# Redesigning a nanobody against a DUF1905 domain-containing protein from Cytophagales

Target sequence: MITFTSTLQKFQKKGEKSGWTYIEISAANANKLKPGTKVSFRVRGTLDGHKIEKTSILPMGEGQFILPFNASMRKGTGKTVGEKVKVSLELDERKLQLSADLIACLEDEPAALKFFKSLPPSHQQYFSKWIDGAKTIETKTKRITVTVMACAKQMGYGEMMRAYRDGVIQ

Starting nanobody, numbered sequentially along its chain: QVQLQESGGGLVQAGGSLRLSCAVSGITVSDAFMYWYRQAPGKQRELVAIITPDGRINYADSAKGRFTISRDNTKNTVYLQMDNLKPEDTAVYYCNAFYDYFDYWGQGTQVTVSS

Backbone model:
């Protein structure tokens, strides 16, 4: 378990309204988490008490990493760019598990199941985590339905999420 | 659907050059963290080069001074120019995109550098 305080930073792309909020992880801290690693790996811990698990950190070269700071983390911490976050992390090598409800629904739609199973395990996990992040049964059921529809149309998670946000799939 | 397709690999003599391409569909390369990784036989996959959404570039020590990452936003394509190739550069090279909090991988292209 490593603990440090970091100021939230943002990559800005000129002329774009989208950007990445992130937490910097020094080479020294990354090495304590997983010695000698040069590829992304998963961590668990807390951000200002907000729990995270099986969360990818990304290499930035020279042994440095970043932790992308997503909407769930923003909501859970109440923090934005320029604010400080207390970070506690440890390596998370636990197996990724898929939502049983999602698998059951995919088994009823062969084209969707075939596409879903063709995805790398990390891709499968994004769908599953989105579904299990629902606070109500109604939202969870909607997310399963949207996922099965997207998979039947051979849409990956990112494409599905854009379509869902734009009202193209519901 | 998001797809990444590497091309430009092959057999080359030591000291030669290759340019790898990663054609991307389904996402915009300038909105993603774009990576080149490589994996030699019997070794772990390792970072080669990064270009961030805001255009920052970094390289692994083994690539500095010999390899150049770039992107062409009009073709939605990322490149890896590899110069002064060495037998140690022999590997499968993978394009990777991190976009909207998700990783996308290509299938890889083989680069073989003969002595």

Nothing was tested in the laboratory; all structures and changes in binding are computed predictions.

## Candidate 1: Phe33→Pro

With Phe33→Pro in CDR1, the complex was predicted to be more tightly bound. The phenylalanine had rested against target Phe11, Trp20 and Ile66, and the smaller proline kept the first two. Elsewhere, binder Pro53 shifted from target Trp20 to Phe11, and binder Asp100 gained a salt bridge with target Arg162. The benefit may have come from this resettling, since position 33 itself lost contact. This design became the incumbent.

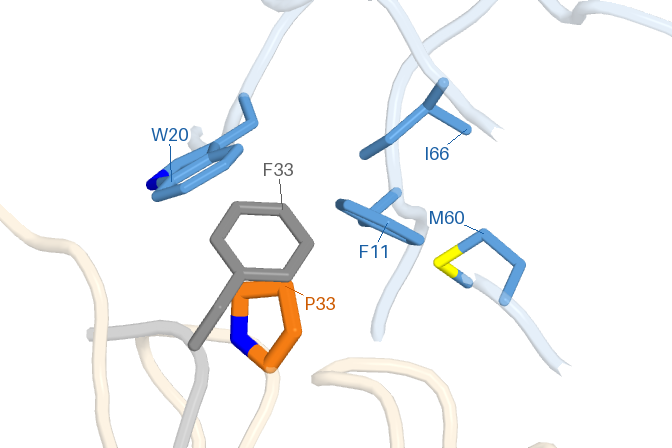
Phe33→Pro beside target Phe11, Trp20, Met60 and Ile66, with the old side chain gray, the new one orange and target residues blue. These views use one predicted model apiece and draw its polar contacts as dashes; the text goes by what most predictions agree on, which may be fewer bonds.

## Candidate 2: Pro53→Thr

Once Pro53→Thr was introduced in CDR2, the nanobody became a much weaker binder in the prediction. Proline had lain against target Phe11, but the variant could not be placed reliably on the target. Threonine frees the backbone and adds a polar hydroxyl, either of which might have unsettled the loop in this setting. The incumbent stayed.

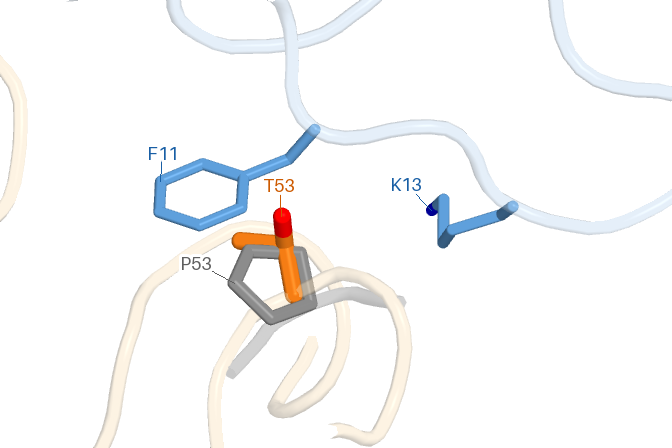
Pro53→Thr laid onto the earlier design's pose, near target Phe11 and Lys13.

## Candidate 3: Asn58→Ile

The Asn58→Ile variant was predicted to bind far more weakly than the incumbent. This CDR2 asparagine had hydrogen-bonded to the backbone of target Met60 and touched Gly61. Isoleucine's side chain cannot make that bond, which plausibly explains why no dependable binding arrangement emerged. Asn58 was retained.

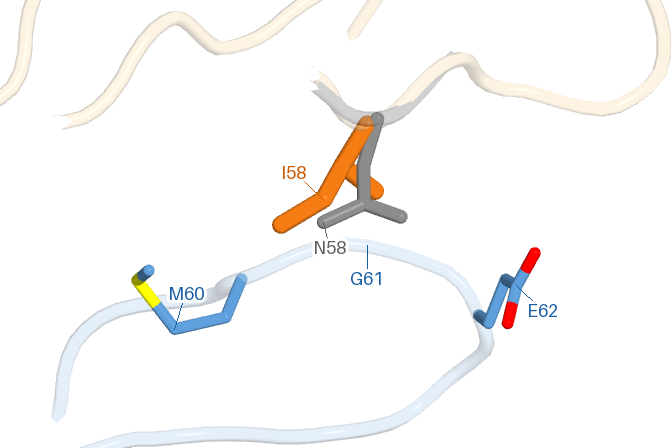
Asn58→Ile laid onto the earlier design's pose, near target Met60, Gly61 and Glu62.

## Candidate 4: Ala32→Ile and Ile50→Tyr

Ala32→Ile and Ile50→Tyr were evaluated together, and the result was a far looser predicted binder, with no trustworthy model of the complex. In CDR1, Ala32 had only grazed target Trp20, while Ile50 in CDR2 had made a hydrophobic contact with target Met60. Both replacements added bulk, so crowding was possible, but neither could be blamed individually. Both were discarded.

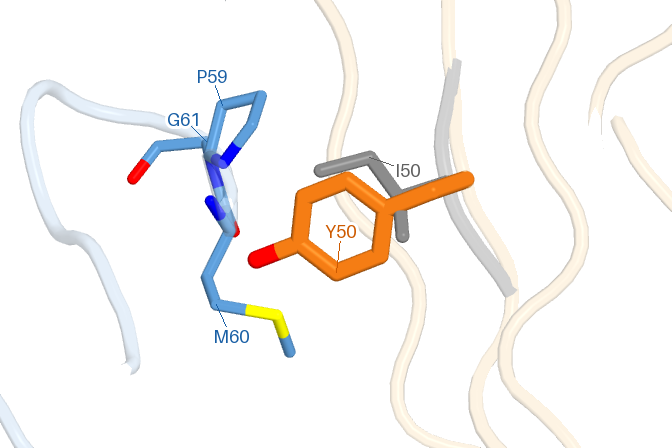
Ile50→Tyr laid onto the earlier design's pose, near target Pro59, Met60 and Gly61.

## Candidate 5: Pro53→Glu and Asn58→Ile

With Pro53→Glu and Asn58→Ile, the modelled complex seemed far more loosely bound, and its geometry was uncertain. The pair put a charge where proline had met target Phe11 and removed the side chain that bonded to target Met60. Because Asn58→Ile had already caused a large drop alone, little could be learned about the glutamate. The incumbent stood.

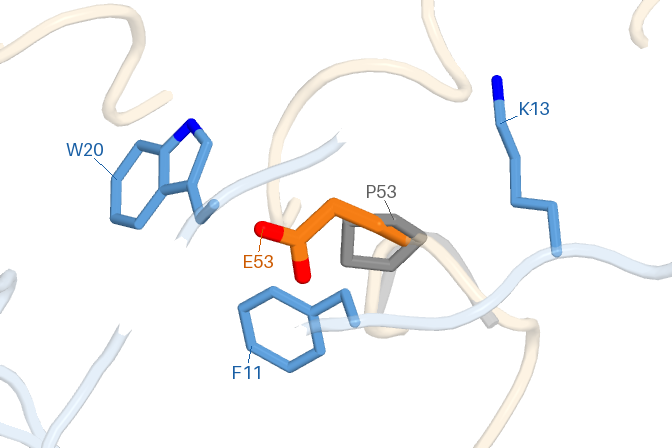
Pro53→Glu laid onto the earlier design's pose, near target Phe11, Lys13 and Trp20.

## Candidate 6: Tyr35→Asp

Once Tyr35→Asp was made in CDR1, predicted binding became much weaker, and the nanobody found no convincing position. Tyrosine had leaned on target Pro59 and hydrogen-bonded to its backbone. Aspartate is much shorter, and its charge was probably unwelcome beside this largely nonpolar strand. It was not carried forward.

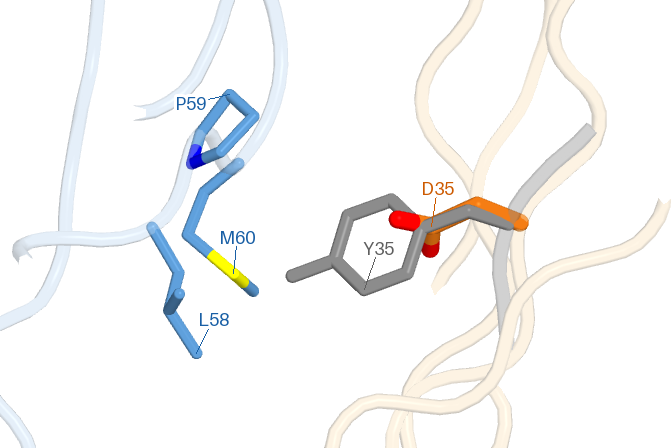
Tyr35→Asp laid onto the earlier design's pose, near target Leu58, Pro59 and Met60.

## Candidate 7: Asp103→Glu

The Asp103→Glu variant was a stronger predicted binder than the incumbent. At this CDR3 position, aspartate had made a backbone hydrogen bond with target His123, whereas glutamate formed a hydrogen bond with Ser40 in a target loop. The charge was unchanged, so the extra methylene probably supplied the necessary reach. This became the new incumbent.

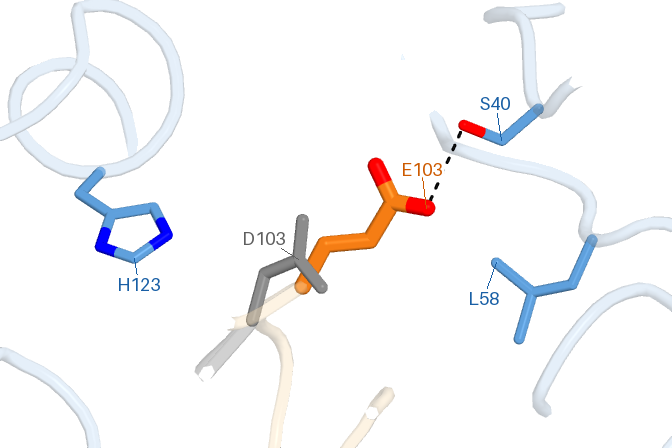
Asp103→Glu with target Ser40, Leu58 and His123.

## Candidate 8: Tyr101→Phe and Phe102→Ile

Next came Tyr101→Phe and Phe102→Ile in CDR3, and the resulting nanobody was predicted to hold the target more tightly. Tyr101 had contacted target Asn70, Tyr126 and Tyr157, with a backbone hydrogen bond to Tyr126. Phenylalanine, lacking the hydroxyl, settled against target Pro68, Phe69 and Asn70. Ile102 kept its predecessor's contacts with target Tyr126 and Tyr157 but gave up His123.

The framework also engaged more, as binder Tyr37, Arg45 and Glu46 met target Pro59, Val39 and Lys38, respectively. This may have outweighed losses such as the backbone hydrogen bond from binder Asp31 to target Trp20. Both replacements entered the incumbent, with their separate contributions unresolved.

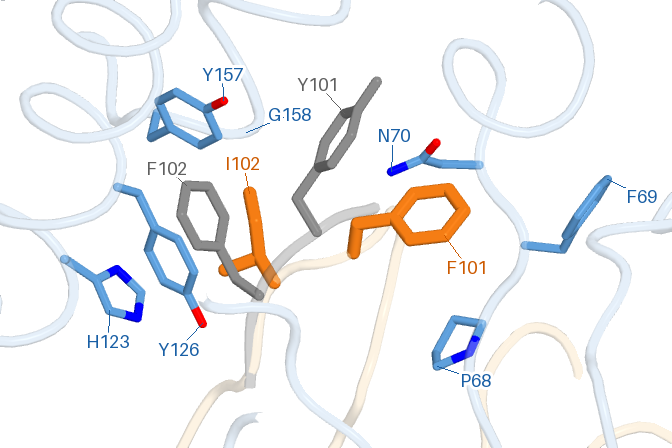
Tyr101→Phe and Phe102→Ile with target Pro68, Phe69, Asn70, His123, Tyr126 and Tyr157.

## Candidate 9: Tyr99→Phe and Phe101→Tyr

With Tyr99→Phe and Phe101→Tyr, the complex was computed to be more loosely bound. CDR3 position 99 stayed marginal, brushing target Arg162 before and Trp20 afterward. Tyrosine at 101 kept target Pro68 and Asn70 but lost Phe69. Binder Glu46 and Leu47 also lost their salt bridge and backbone hydrogen bond with target Lys38. The restored hydroxyl may have fitted poorly, although the paired change left that unproven. Neither replacement was kept.

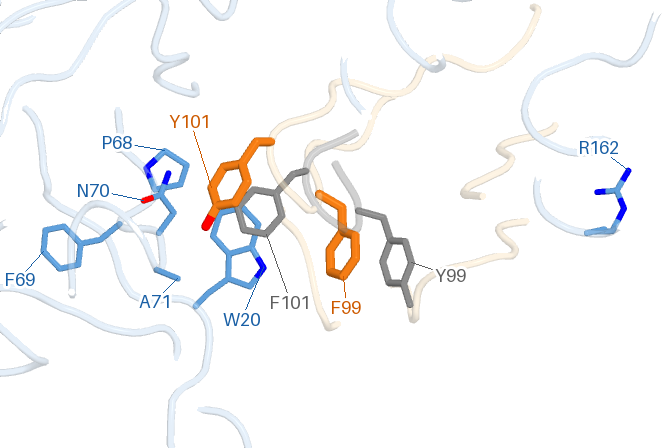
Phe101→Tyr and Tyr99→Phe with target Trp20, Pro68, Phe69, Asn70 and Arg162.

## Candidate 10: Pro33→Phe

Once Pro33→Phe restored the original residue, the nanobody became a weaker predicted binder. The ring added target Leu58, Met60 and Ile66 to proline's contacts with Phe11 and Trp20. However, binder Pro53 left target Phe11, and binder Asp54 lost its hold on target Gln12, including a hydrogen bond. Fuller packing in CDR1 apparently came at a cost to CDR2. The incumbent kept Pro33.

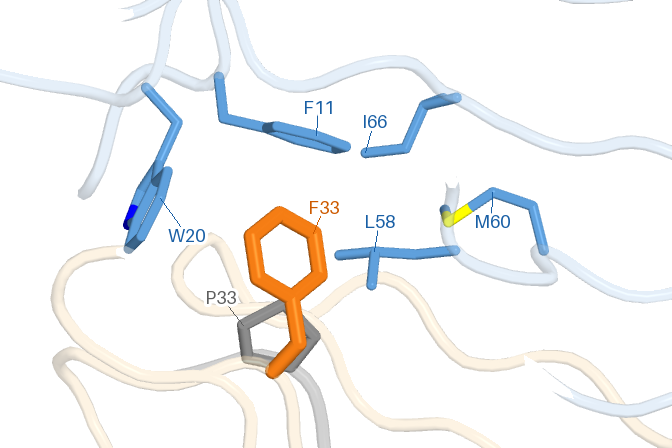
Pro33→Phe with target Phe11, Trp20, Leu58, Met60 and Ile66.

## Candidate 11: Pro53→Thr

The Pro53→Thr variant of the updated incumbent was predicted to be a far weaker binder. Where proline had sat against target Phe11, threonine only skimmed Phe11, Lys13 and Trp20. In CDR3, Asp100 lost its salt bridges with target Arg162 and Arg165, and Glu103 lost a backbone hydrogen bond with target Tyr126. These distant losses suggested that the whole nanobody had shifted. The replacement was dropped.

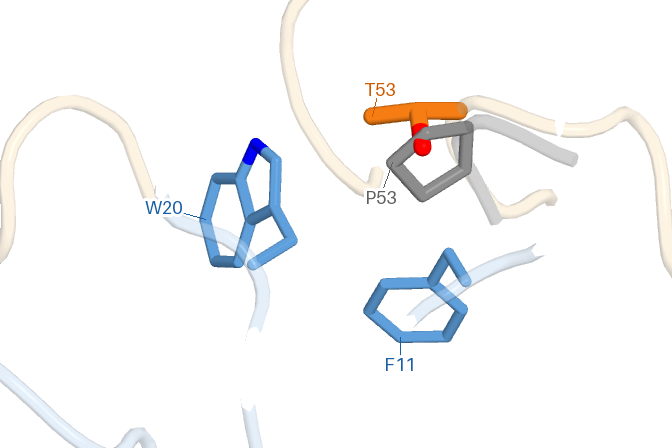
Pro53→Thr with target Phe11 and Trp20.

## Candidate 12: Glu103→Val

Glu103→Val was evaluated next and gave a looser predicted binder than the incumbent. Valine preserved the backbone hydrogen bonds with target His123 and Tyr126, but its nonpolar side chain could not bond to Ser40. Together with the earlier aspartate, this pointed to a need for both length and polarity. Glu103 remained.

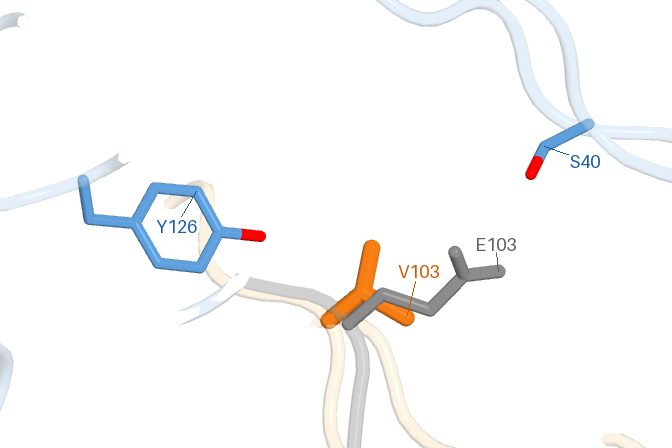
Glu103→Val with target Ser40 and Tyr126.

## Candidate 13: Pro33→Phe and Pro53→Thr

With Pro33→Phe and Pro53→Thr together, the modelled complex seemed more tightly bound, although each had lowered predicted binding when made alone in the same incumbent. Phe33 kept target Phe11 and Trp20 and added Met60 and Ile66. Thr53 gave up proline's packing against Phe11, only lightly touching it and Gln12. Binder Asp31 gained target Lys13, while binder Asp54 lost target Phe11 and its hydrogen bond to Gln12.

One possible reading is that a more flexible CDR2 accommodated the large ring, which in turn made up for the lost proline contact. The contacts alone did not establish this. The pair became the incumbent.

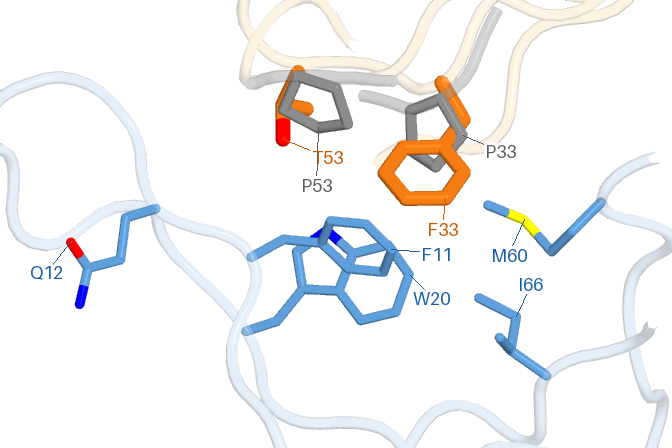
Pro33→Phe and Pro53→Thr with target Phe11, Gln12, Trp20, Met60 and Ile66.

## Candidate 14: Tyr35→Met

Once Tyr35→Met was introduced, predicted binding was neither clearly tighter nor weaker. Methionine lost tyrosine's hydrogen bond and packing with target Pro59 and found no lasting partner. Binder Leu47 gained contact with target Pro59 and Met60, and binder Glu103 with target Leu58, perhaps compensating. Tyrosine thus appeared replaceable, but the incumbent was unchanged.

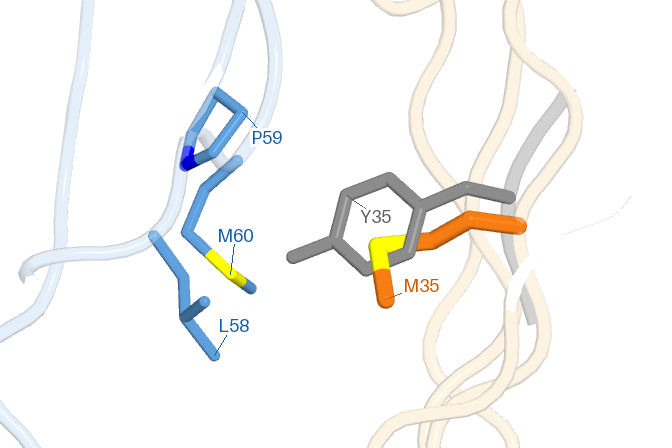
Tyr35→Met with target Leu58, Pro59 and Met60.

## Candidate 15: Tyr35→Val and Asp100→His

The variant carrying Tyr35→Val and Asp100→His was predicted to bind far more weakly than the incumbent. Neither new residue held a stable target contact, so the interactions of position 35 with target Pro59 disappeared along with the salt bridges from position 100 to target Arg162 and Arg165. Since methionine had been tolerated at 35, the lost negative charge was a plausible cause, but the shorter valine could also have contributed. Both were rejected.

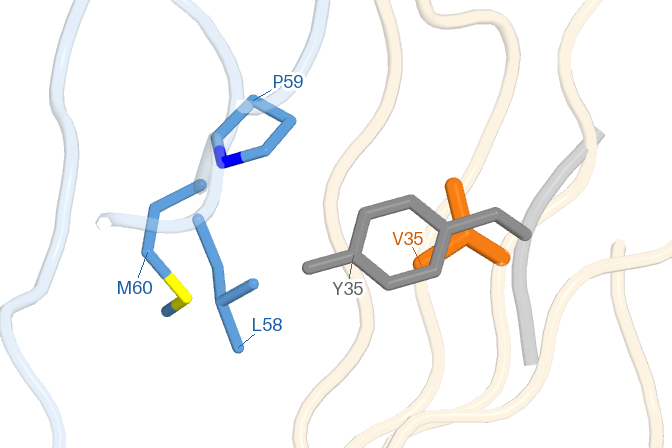
Tyr35→Val with target Leu58, Pro59 and Met60.

## The resulting design

Candidate 13 was the best overall, with a confidently modelled interface and far stronger predicted binding than the starting nanobody. It carried Pro53→Thr, Tyr101→Phe, Phe102→Ile and Asp103→Glu, with position 33 back at phenylalanine.

Final sequence: QVQLQESGGGLVQAGGSLRLSCAVSGITVSDAFMYWYRQAPGKQRELVAIITTDGRINYADSAKGRFTISRDNTKNTVYLQMDNLKPEDTAVYYCNAFYDFIEYWGQGTQVTVSS

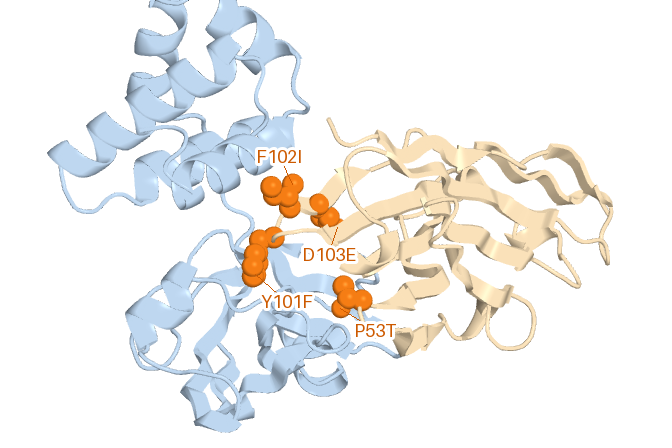
The whole final complex, with the target pale blue, the binder pale orange and side chains that differ from the start as orange spheres.

## What this target wants from a binder

The predictions favored hydrophobic side chains over the target's strands. Binder Phe33 covered target Phe11, Trp20, Met60 and Ile66, with Ile50 also meeting Met60, while binder Phe98 and Phe101 shared target Trp20 and Pro68. Binder Ile102 supplied a nonpolar contact to the helical target residues Tyr126 and Tyr157.

Around this packing, the favored designs had well-matched polar groups: a long acidic side chain at binder position 103 for target Ser40, Asn58 for the backbone of target Met60, and Asp100 for target Arg162 and Arg165. Binder Asp31, Glu46 and Lys64 formed further salt bridges with target Lys13, Lys38 and Glu62, though none was varied. Position 35 accepted a long, uncharged residue, either tyrosine or methionine.

The predictions argued against aspartate at binder position 35, isoleucine at 58 and valine at 103, and, less directly, against losing the charge at 100 or enlarging 32 and 50 together. They also favored choosing positions 33 and 53 as a pair: Phe33 with Thr53 did best, two prolines came next, and Pro33 with Thr53 was the combination to avoid.